Target: Coenzyme PQQ synthesis D from Actinomycetes (possibly a single domain of it)

Target sequence: MTASAVPDTVPSIRTQARFRRMRGTTMVGVGPAALELSDTAVVILGHVDGRRSVARIGELVAQEFGIDADEATADVLDLVRDLAGSGVLALEAPEGP

Starting minibinder sequence: SKKEEVLKKLEELVQAGAGGLETLSALGDIIDIVQAEENPEEIKKKLEEFKKNYKKEMEARKNSPEAEEYAESLKIIEEIIDELLKMLN

Here is the predicted structure of the unmutated complex.
């Protein structure tokens, strides 16, 4: 059962995830399952370091693309939930100060 | 064990998103090598071969539009493998 993600959630890439780069596409899989990553998903994953929360990643994405931070955070939440459901990302609550 | 220490380091690098997606792709291959072998000397042998082959692959792409990305990944992966080889000594 995958935990739901919220803005304070901290995603990290699981060691079982396998990335494959192809001309114009990036695929990620765990075992037999694979899915294609959009260009936006690739950018979001570039900010996943096991320390940044979804909200922080959203701020970085918003700054890079000149878009609203709440919109970027919603996009990050959608991706993080999808990738946690597929076993690519692990989710944990942020540590205290 | 040396194998467990190496795998723990590799897990930390993956979790930190080390070097971007090209580097993460290579790290997956390295993890597969380490997981498949019990003997540290066999792990070292296969990591040395991976390093050699990876260098050839990345250098073969030096004239591509993505040459900077490949060069950066090569630098990162060579440094990682050198550290792993020291851990396995």
């Amino acid at each position: 059962m995958t935990a739901s993600a919220v803005p304070d959630t901290v995603p990290s890439i699981r060691t079982q995830a396998r990335f494959r780069r192809m001309r114009g596409t990036t695929m990620v899989g765990v075992g037999p399952a694979a899915l294609e990553l959009s260009d936006t998903a690739v950018v979001i994953l570039g900010h996943v370091d096991g320390r940044r929360s979804v909200a922080r990643i959203g701020e970085l994405v918003a700054q890079e693309f000149g878009i609203d931070a709440d919109e970027a955070t919603a996009d990050v939440l959608d991706l993080v939930r999808d990738l946690a459901g597929s076993g690519v990302l692990a989710l944990e609550a942020p540590e205290g100060p | 064990s040396k194998k467990e220490e190496v795998l723990k380091k590799l897990e930390e690098l993956v979790q930190a998103g080390a070097g971007g997606l090209e580097t993460l792709s290579a790290l997956g291959d390295i993890i597969d090598i380490v997981q498949a072998e019990e003997n540290p000397e066999e792990i070292k042998k296969k990591l040395e071969e991976f390093k050699k082959n990876y260098k050839k692959e990345m250098e073969a792409r030096k004239n591509s539009p993505e040459a900077e990305e490949y060069a950066e990944s090569l630098k990162i992966i060579e440094e990682i493998i050198d550290e792993l080889l020291k851990m396995l000594n």

All structures and binding effects below were computed from modelled interfaces, not measured.

## Mutant 1: V14Y, I31L, Q35E

What V14Y, I31L and Q35E did together was sharply reduce predicted binding relative to the starting design, which remained the template. Binder Val14, on helix 1, had rested against target Ile13 and Thr15, while Ile31 and Gln35, on helix 2, only grazed the target. The mutant could not be placed reliably. Tyrosine may have been too bulky, but its effect was not isolated.

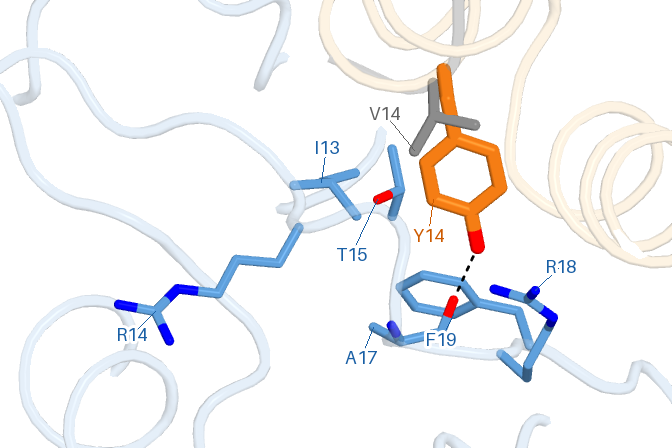
V14Y near target Ile13, Thr15 and Phe19, with the old side chain gray, the new one orange and target residues blue. In every panel, a dashed line is a polar contact in that particular model; some don't hold up in repeat predictions, and the text doesn't count them.

## Mutant 2: E11D, V14T, G28E

The thing to know about E11D, V14T and G28E is that they greatly weakened the predicted interaction, leaving no dependable binding mode. They shortened binder Glu11, which had touched target Thr15, made position 14 more polar, and added a side chain near target Arg18. Any of these could have been responsible.

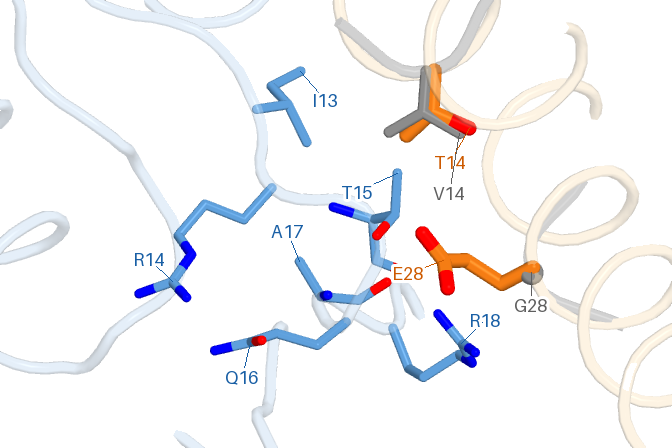
G28E and V14T overlaid on the template's pose, near target Ile13, Thr15 and Arg18.

## Mutant 3: V14L

When introduced into the template, V14L impaired predicted binding. Leucine kept valine's contacts with target Ile13 and Thr15, and binder Leu24 and Ile31 gained contacts with those two residues, respectively. The contacts did not explain the loss, though compact, β-branched valine may simply have fitted better.

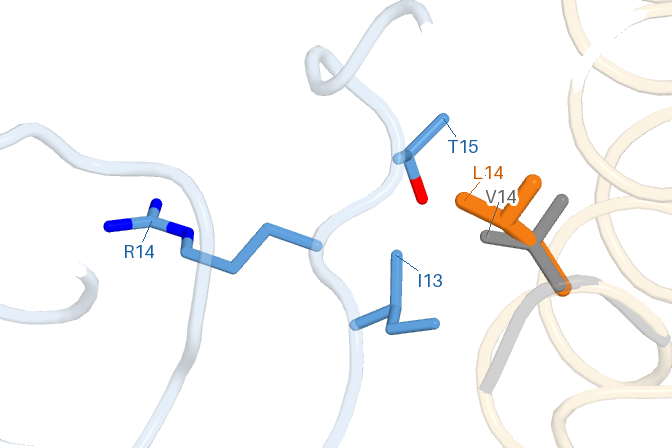
V14L beside target Ile13, Arg14 and Thr15.

## Mutant 4: V14K

The model output for V14K was severely impaired binding. A long, charged side chain replaced the small hydrophobic one against target Ile13 and Thr15, and no trustworthy complex emerged. Together with V14L, this suggested that the spot suited a compact, nonpolar residue.

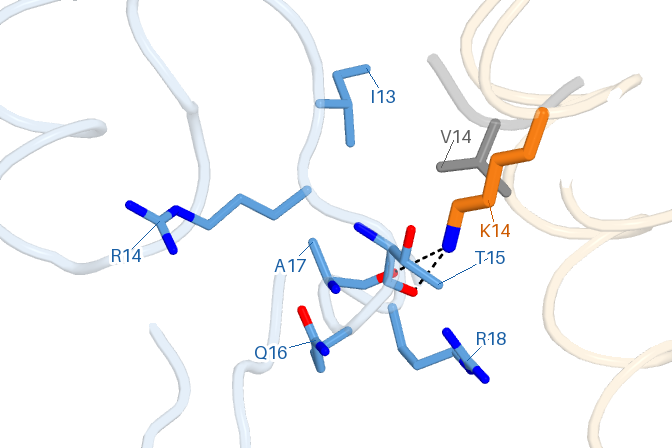
V14K near target Ile13, Thr15 and Arg18.

## Mutant 5: L21H, E22V, I31K

Built from the template, the mutant carrying L21H, E22V and I31K was predicted to be by far the weaker binder. Its placement was uncertain. Leu21, on binder helix 2, had nestled against target Phe19, Thr26 and Val42, a largely nonpolar patch that histidine may have suited poorly. The other mutations removed a negative charge near target Arg21 and added a positive one near target Arg18, so electrostatics could also have contributed.

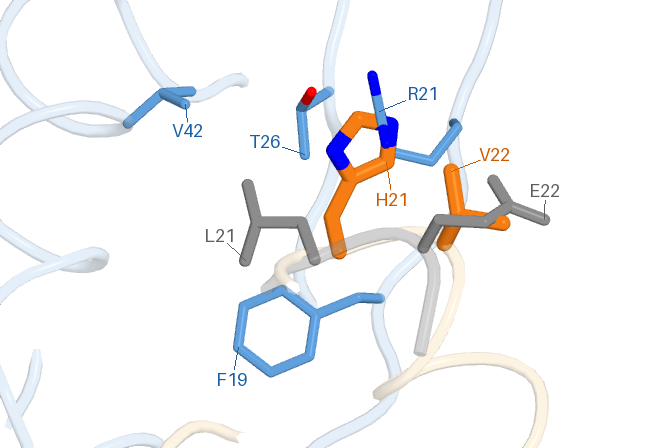
L21H and E22V overlaid on the template's pose, with target Phe19, Arg21, Thr26 and Val42.

## Mutant 6: A16I

What A16I did, basically, was reduce predicted binding. Ala16, on binder helix 1, only brushed target Val48 and Asp49, and isoleucine did the same. The extra hydrophobic bulk brought no new packing, and the contacts gave no clear reason for the decline.

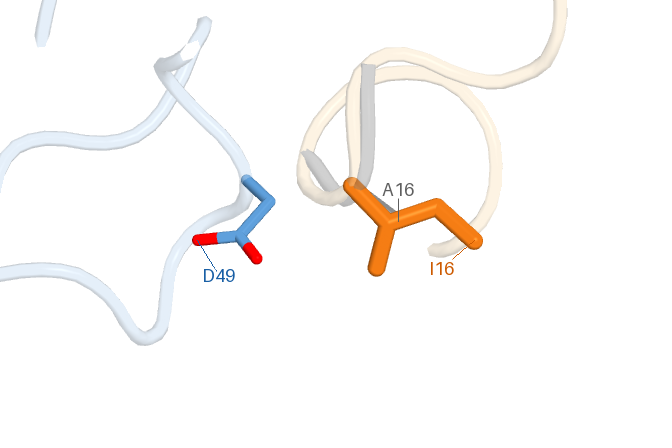
A16I beside target Asp49.

## Mutant 7: V14A, Q15R, L24Y

The main point about V14A, Q15R and L24Y is that they weakened the modelled interaction drastically. Binder Gln15 had touched target Ser12 and shared a backbone hydrogen bond with target Gly50, while binder Leu24 lay against target Phe19. Lost packing at position 14, added charge at 15 and crowding at 24 were all plausible causes, but there was no reliable structure to inspect.

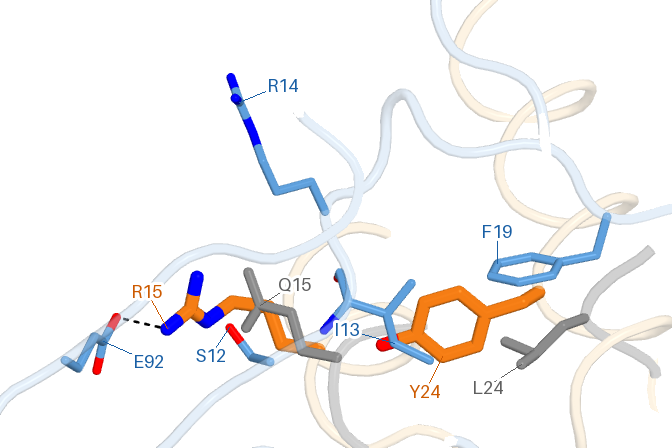
L24Y and Q15R near target Ser12, Ile13 and Phe19.

## Mutant 8: V14Y, A16S, A71K

When introduced together, V14Y, A16S and A71K badly impaired predicted binding and left the docking unresolved. Binder Ala16 had been peripheral, and Ala71, on helix 4, had made no consistent target contact. Tyrosine was the likeliest cause, given the sensitivity of position 14, although it was not tested alone.

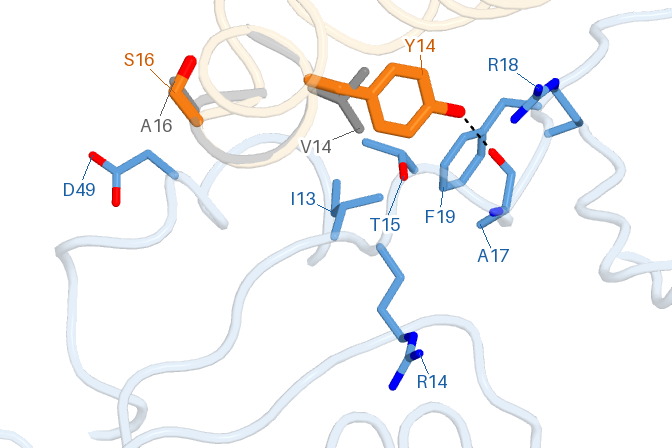
V14Y and A16S near target Ile13, Thr15, Phe19 and Asp49.

## Mutant 9: D32N

For D32N, the model returned greatly impaired binding. Asp32, on binder helix 2, had formed a salt bridge with target Arg18. Asparagine kept roughly the same shape without the charge, yet the binder no longer docked convincingly, suggesting that the charge pair was an important anchor.

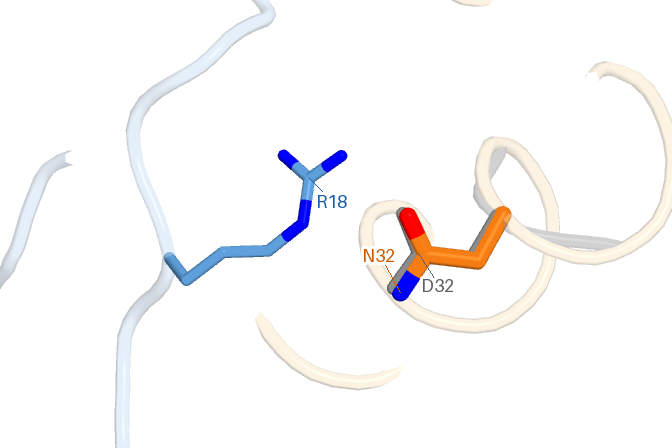
D32N overlaid on the template's pose, beside target Arg18.

## Mutant 10: L24Q

The L24Q mutant was built from the still unchanged template and was predicted to be the stronger binder. Glutamine kept leucine's contact with target Phe19 and also reached target Ile13, while binder Leu21 gained a contact with target Leu45. The longer, more flexible side chain may have let helix 2 settle better despite its polar tip. This mutant became the template.

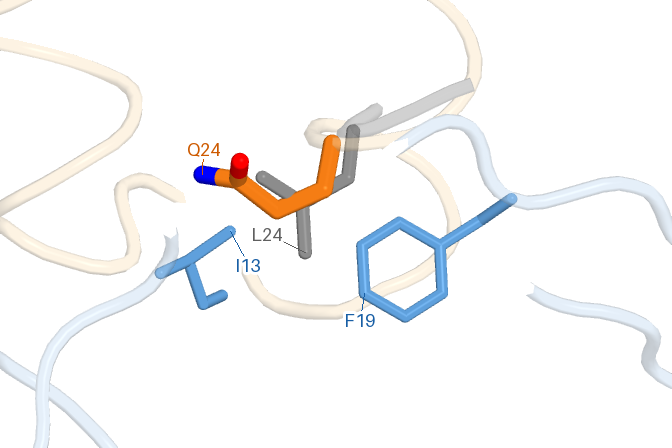
L24Q beside target Ile13 and Phe19.

## Mutant 11: Q15W, L21E, I31L

What Q15W, L21E and I31L did was cut predicted binding steeply, with no credible complex remaining. In the new template, binder Leu21 sat against target Phe19, Val42 and Leu45, where burying a carboxylate would probably be costly. Binder Gln15 and Ile31 had made only glancing contacts, but their replacements, especially the bulky tryptophan, could also have mattered.

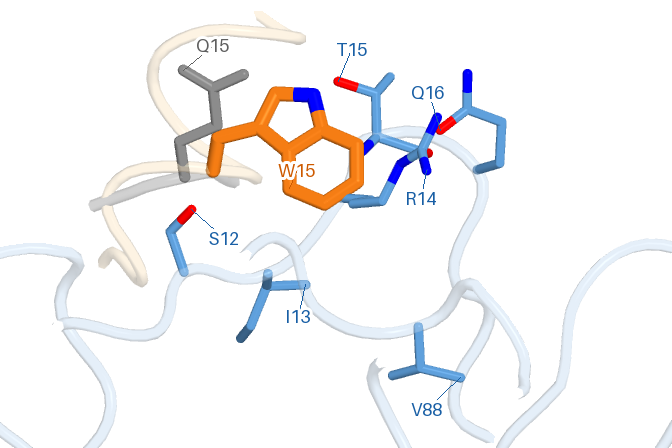
Q15W overlaid on the template's pose, near target Ser12, Ile13 and Thr15.

## Mutant 12: A16D

The thing to know about A16D is that it left the predicted interaction about as strong as before. Where alanine had skimmed target Val48 and Asp49, aspartate formed a salt bridge with target Arg51, and binder Gln15 regained its backbone hydrogen bond with target Gly50. The cost of stripping water from the charges may have offset these gains. A16D was not carried forward.

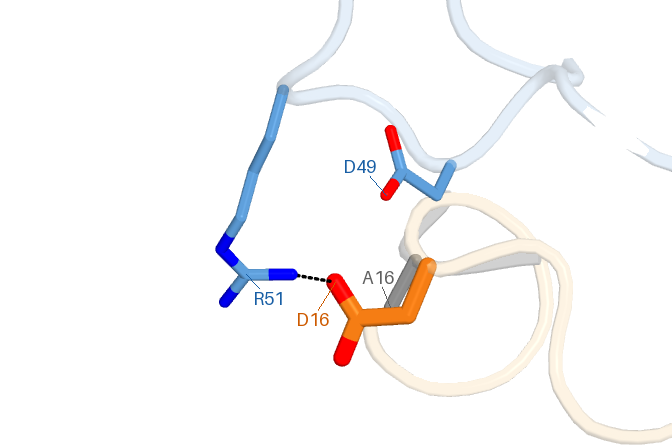
A16D beside target Asp49 and Arg51.

## Mutant 13: Q15A, S25Q, Q35F

When introduced into the template, Q15A, S25Q and Q35F improved predicted binding. Ser25, on binder helix 2, had touched target Phe19 and hydrogen-bonded to its backbone. Glutamine lay along target Phe19 and Arg20 and bonded instead to the backbone of target Arg21, a residue that binder Leu21 now also contacted.

Binder Ala15 made the backbone hydrogen bond with target Gly50, which required no long side chain, while binder Phe35 had no lasting target contact. This comparison alone could not divide the credit, and all three mutations entered the template.

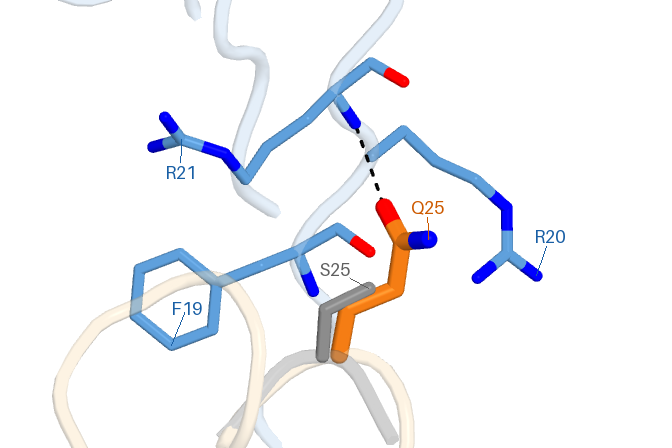
S25Q beside target Phe19, Arg20 and Arg21.

## Mutant 14: I31M

The model output for I31M was impaired binding. Both side chains reached from binder helix 2 to target Thr15, so the contacts did not account for the difference. Flexible methionine may have been costlier to hold in place. The template kept Ile31.

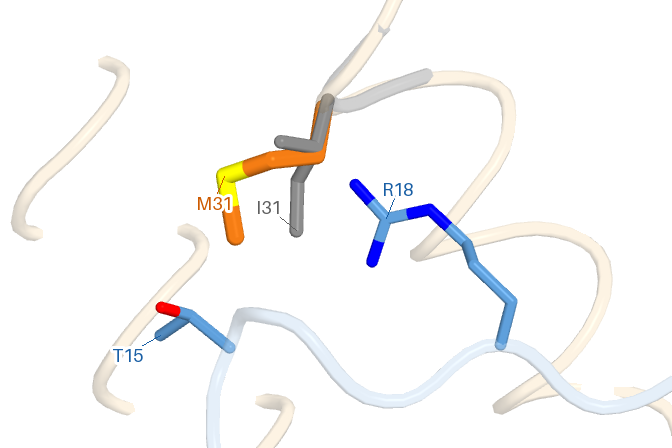
I31M near target Thr15 and Arg18.

## Mutant 15: Q25S

The Q25S mutant, a reversion built from the template, was predicted to be the weaker binder. Serine still touched target Phe19 and hydrogen-bonded to its backbone and to target Arg20. However, glutamine's packing against Arg20 and its bond to the target Arg21 backbone disappeared, as did binder Leu21's contact with Arg21. This isolated a benefit of Gln25, probably its longer reach along the target strand, and it stayed in the template.

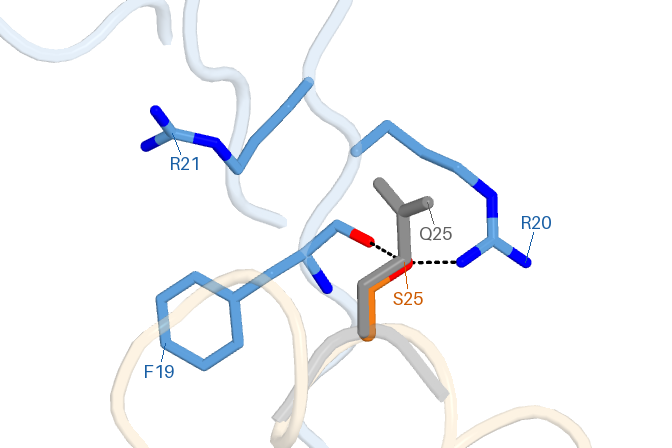
Q25S beside target Phe19, Arg20 and Arg21.

## Mutant 16: A15L, Q25R, E69Q

What A15L, Q25R and E69Q did was reduce predicted binding heavily, leaving the binder's position in doubt. Q25R put a positive charge near target Arg20 and Arg21, while E69Q removed the helix 4 charge that had paired with Arg21. A15L added bulk by the bond to target Gly50. Poorer charge matching was a plausible cause, though no mutation was isolated, and none was kept.

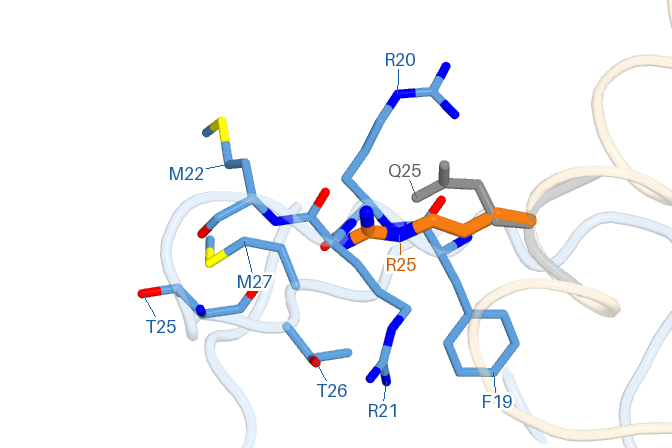
Q25R overlaid on the template's pose, near target Phe19, Arg20 and Arg21.

## Final design and what the target favored

The best design was mutant 13, carrying Q15A, L24Q, S25Q and Q35F. It had a confidently modelled interface and was predicted to bind far better than the starting design.

Final sequence: SKKEEVLKKLEELVAAGAGGLETQQALGDIIDIVFAEENPEEIKKKLEEFKKNYKKEMEARKNSPEAEEYAESLKIIEEIIDELLKMLN

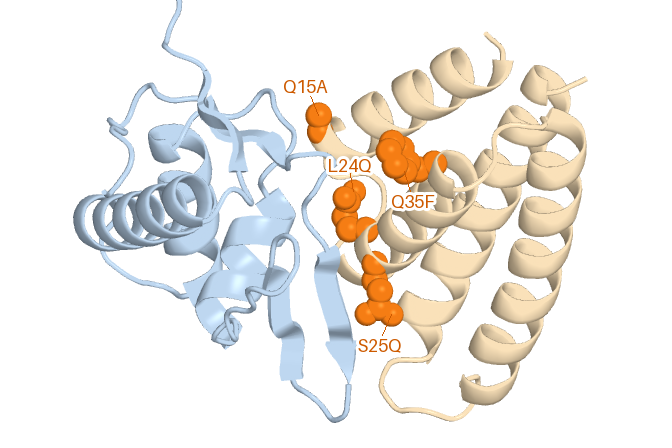
The whole final complex, with the target pale blue, the binder pale orange and side chains that differ from the start as orange spheres.

The predictions favored closely fitted nonpolar residues on the binder: Val14 against target Ile13, Ile31 against target Thr15, and Leu21 against target Phe19, Val42 and Leu45, although Leu21 was never mutated alone. Glutamine was preferred over leucine at binder position 24, spanning target Ile13 and Phe19, and over serine at 25, reaching the target Arg21 backbone. Alanine sufficed at 15 for the backbone bond to target Gly50.

The favored design also met the target's arginine-rich strand with acids: binder Asp32 paired with target Arg18, Asp29 with target Arg20, and Glu22 and Glu69 with target Arg21. Of these acids, only Asp32 was tested individually.

The predictions argued against neutralizing binder Asp32, and against leucine or lysine at 14, isoleucine at 16 and methionine at 31. Less directly, they disfavored polar residues at 21 and positive charges facing the target's arginines.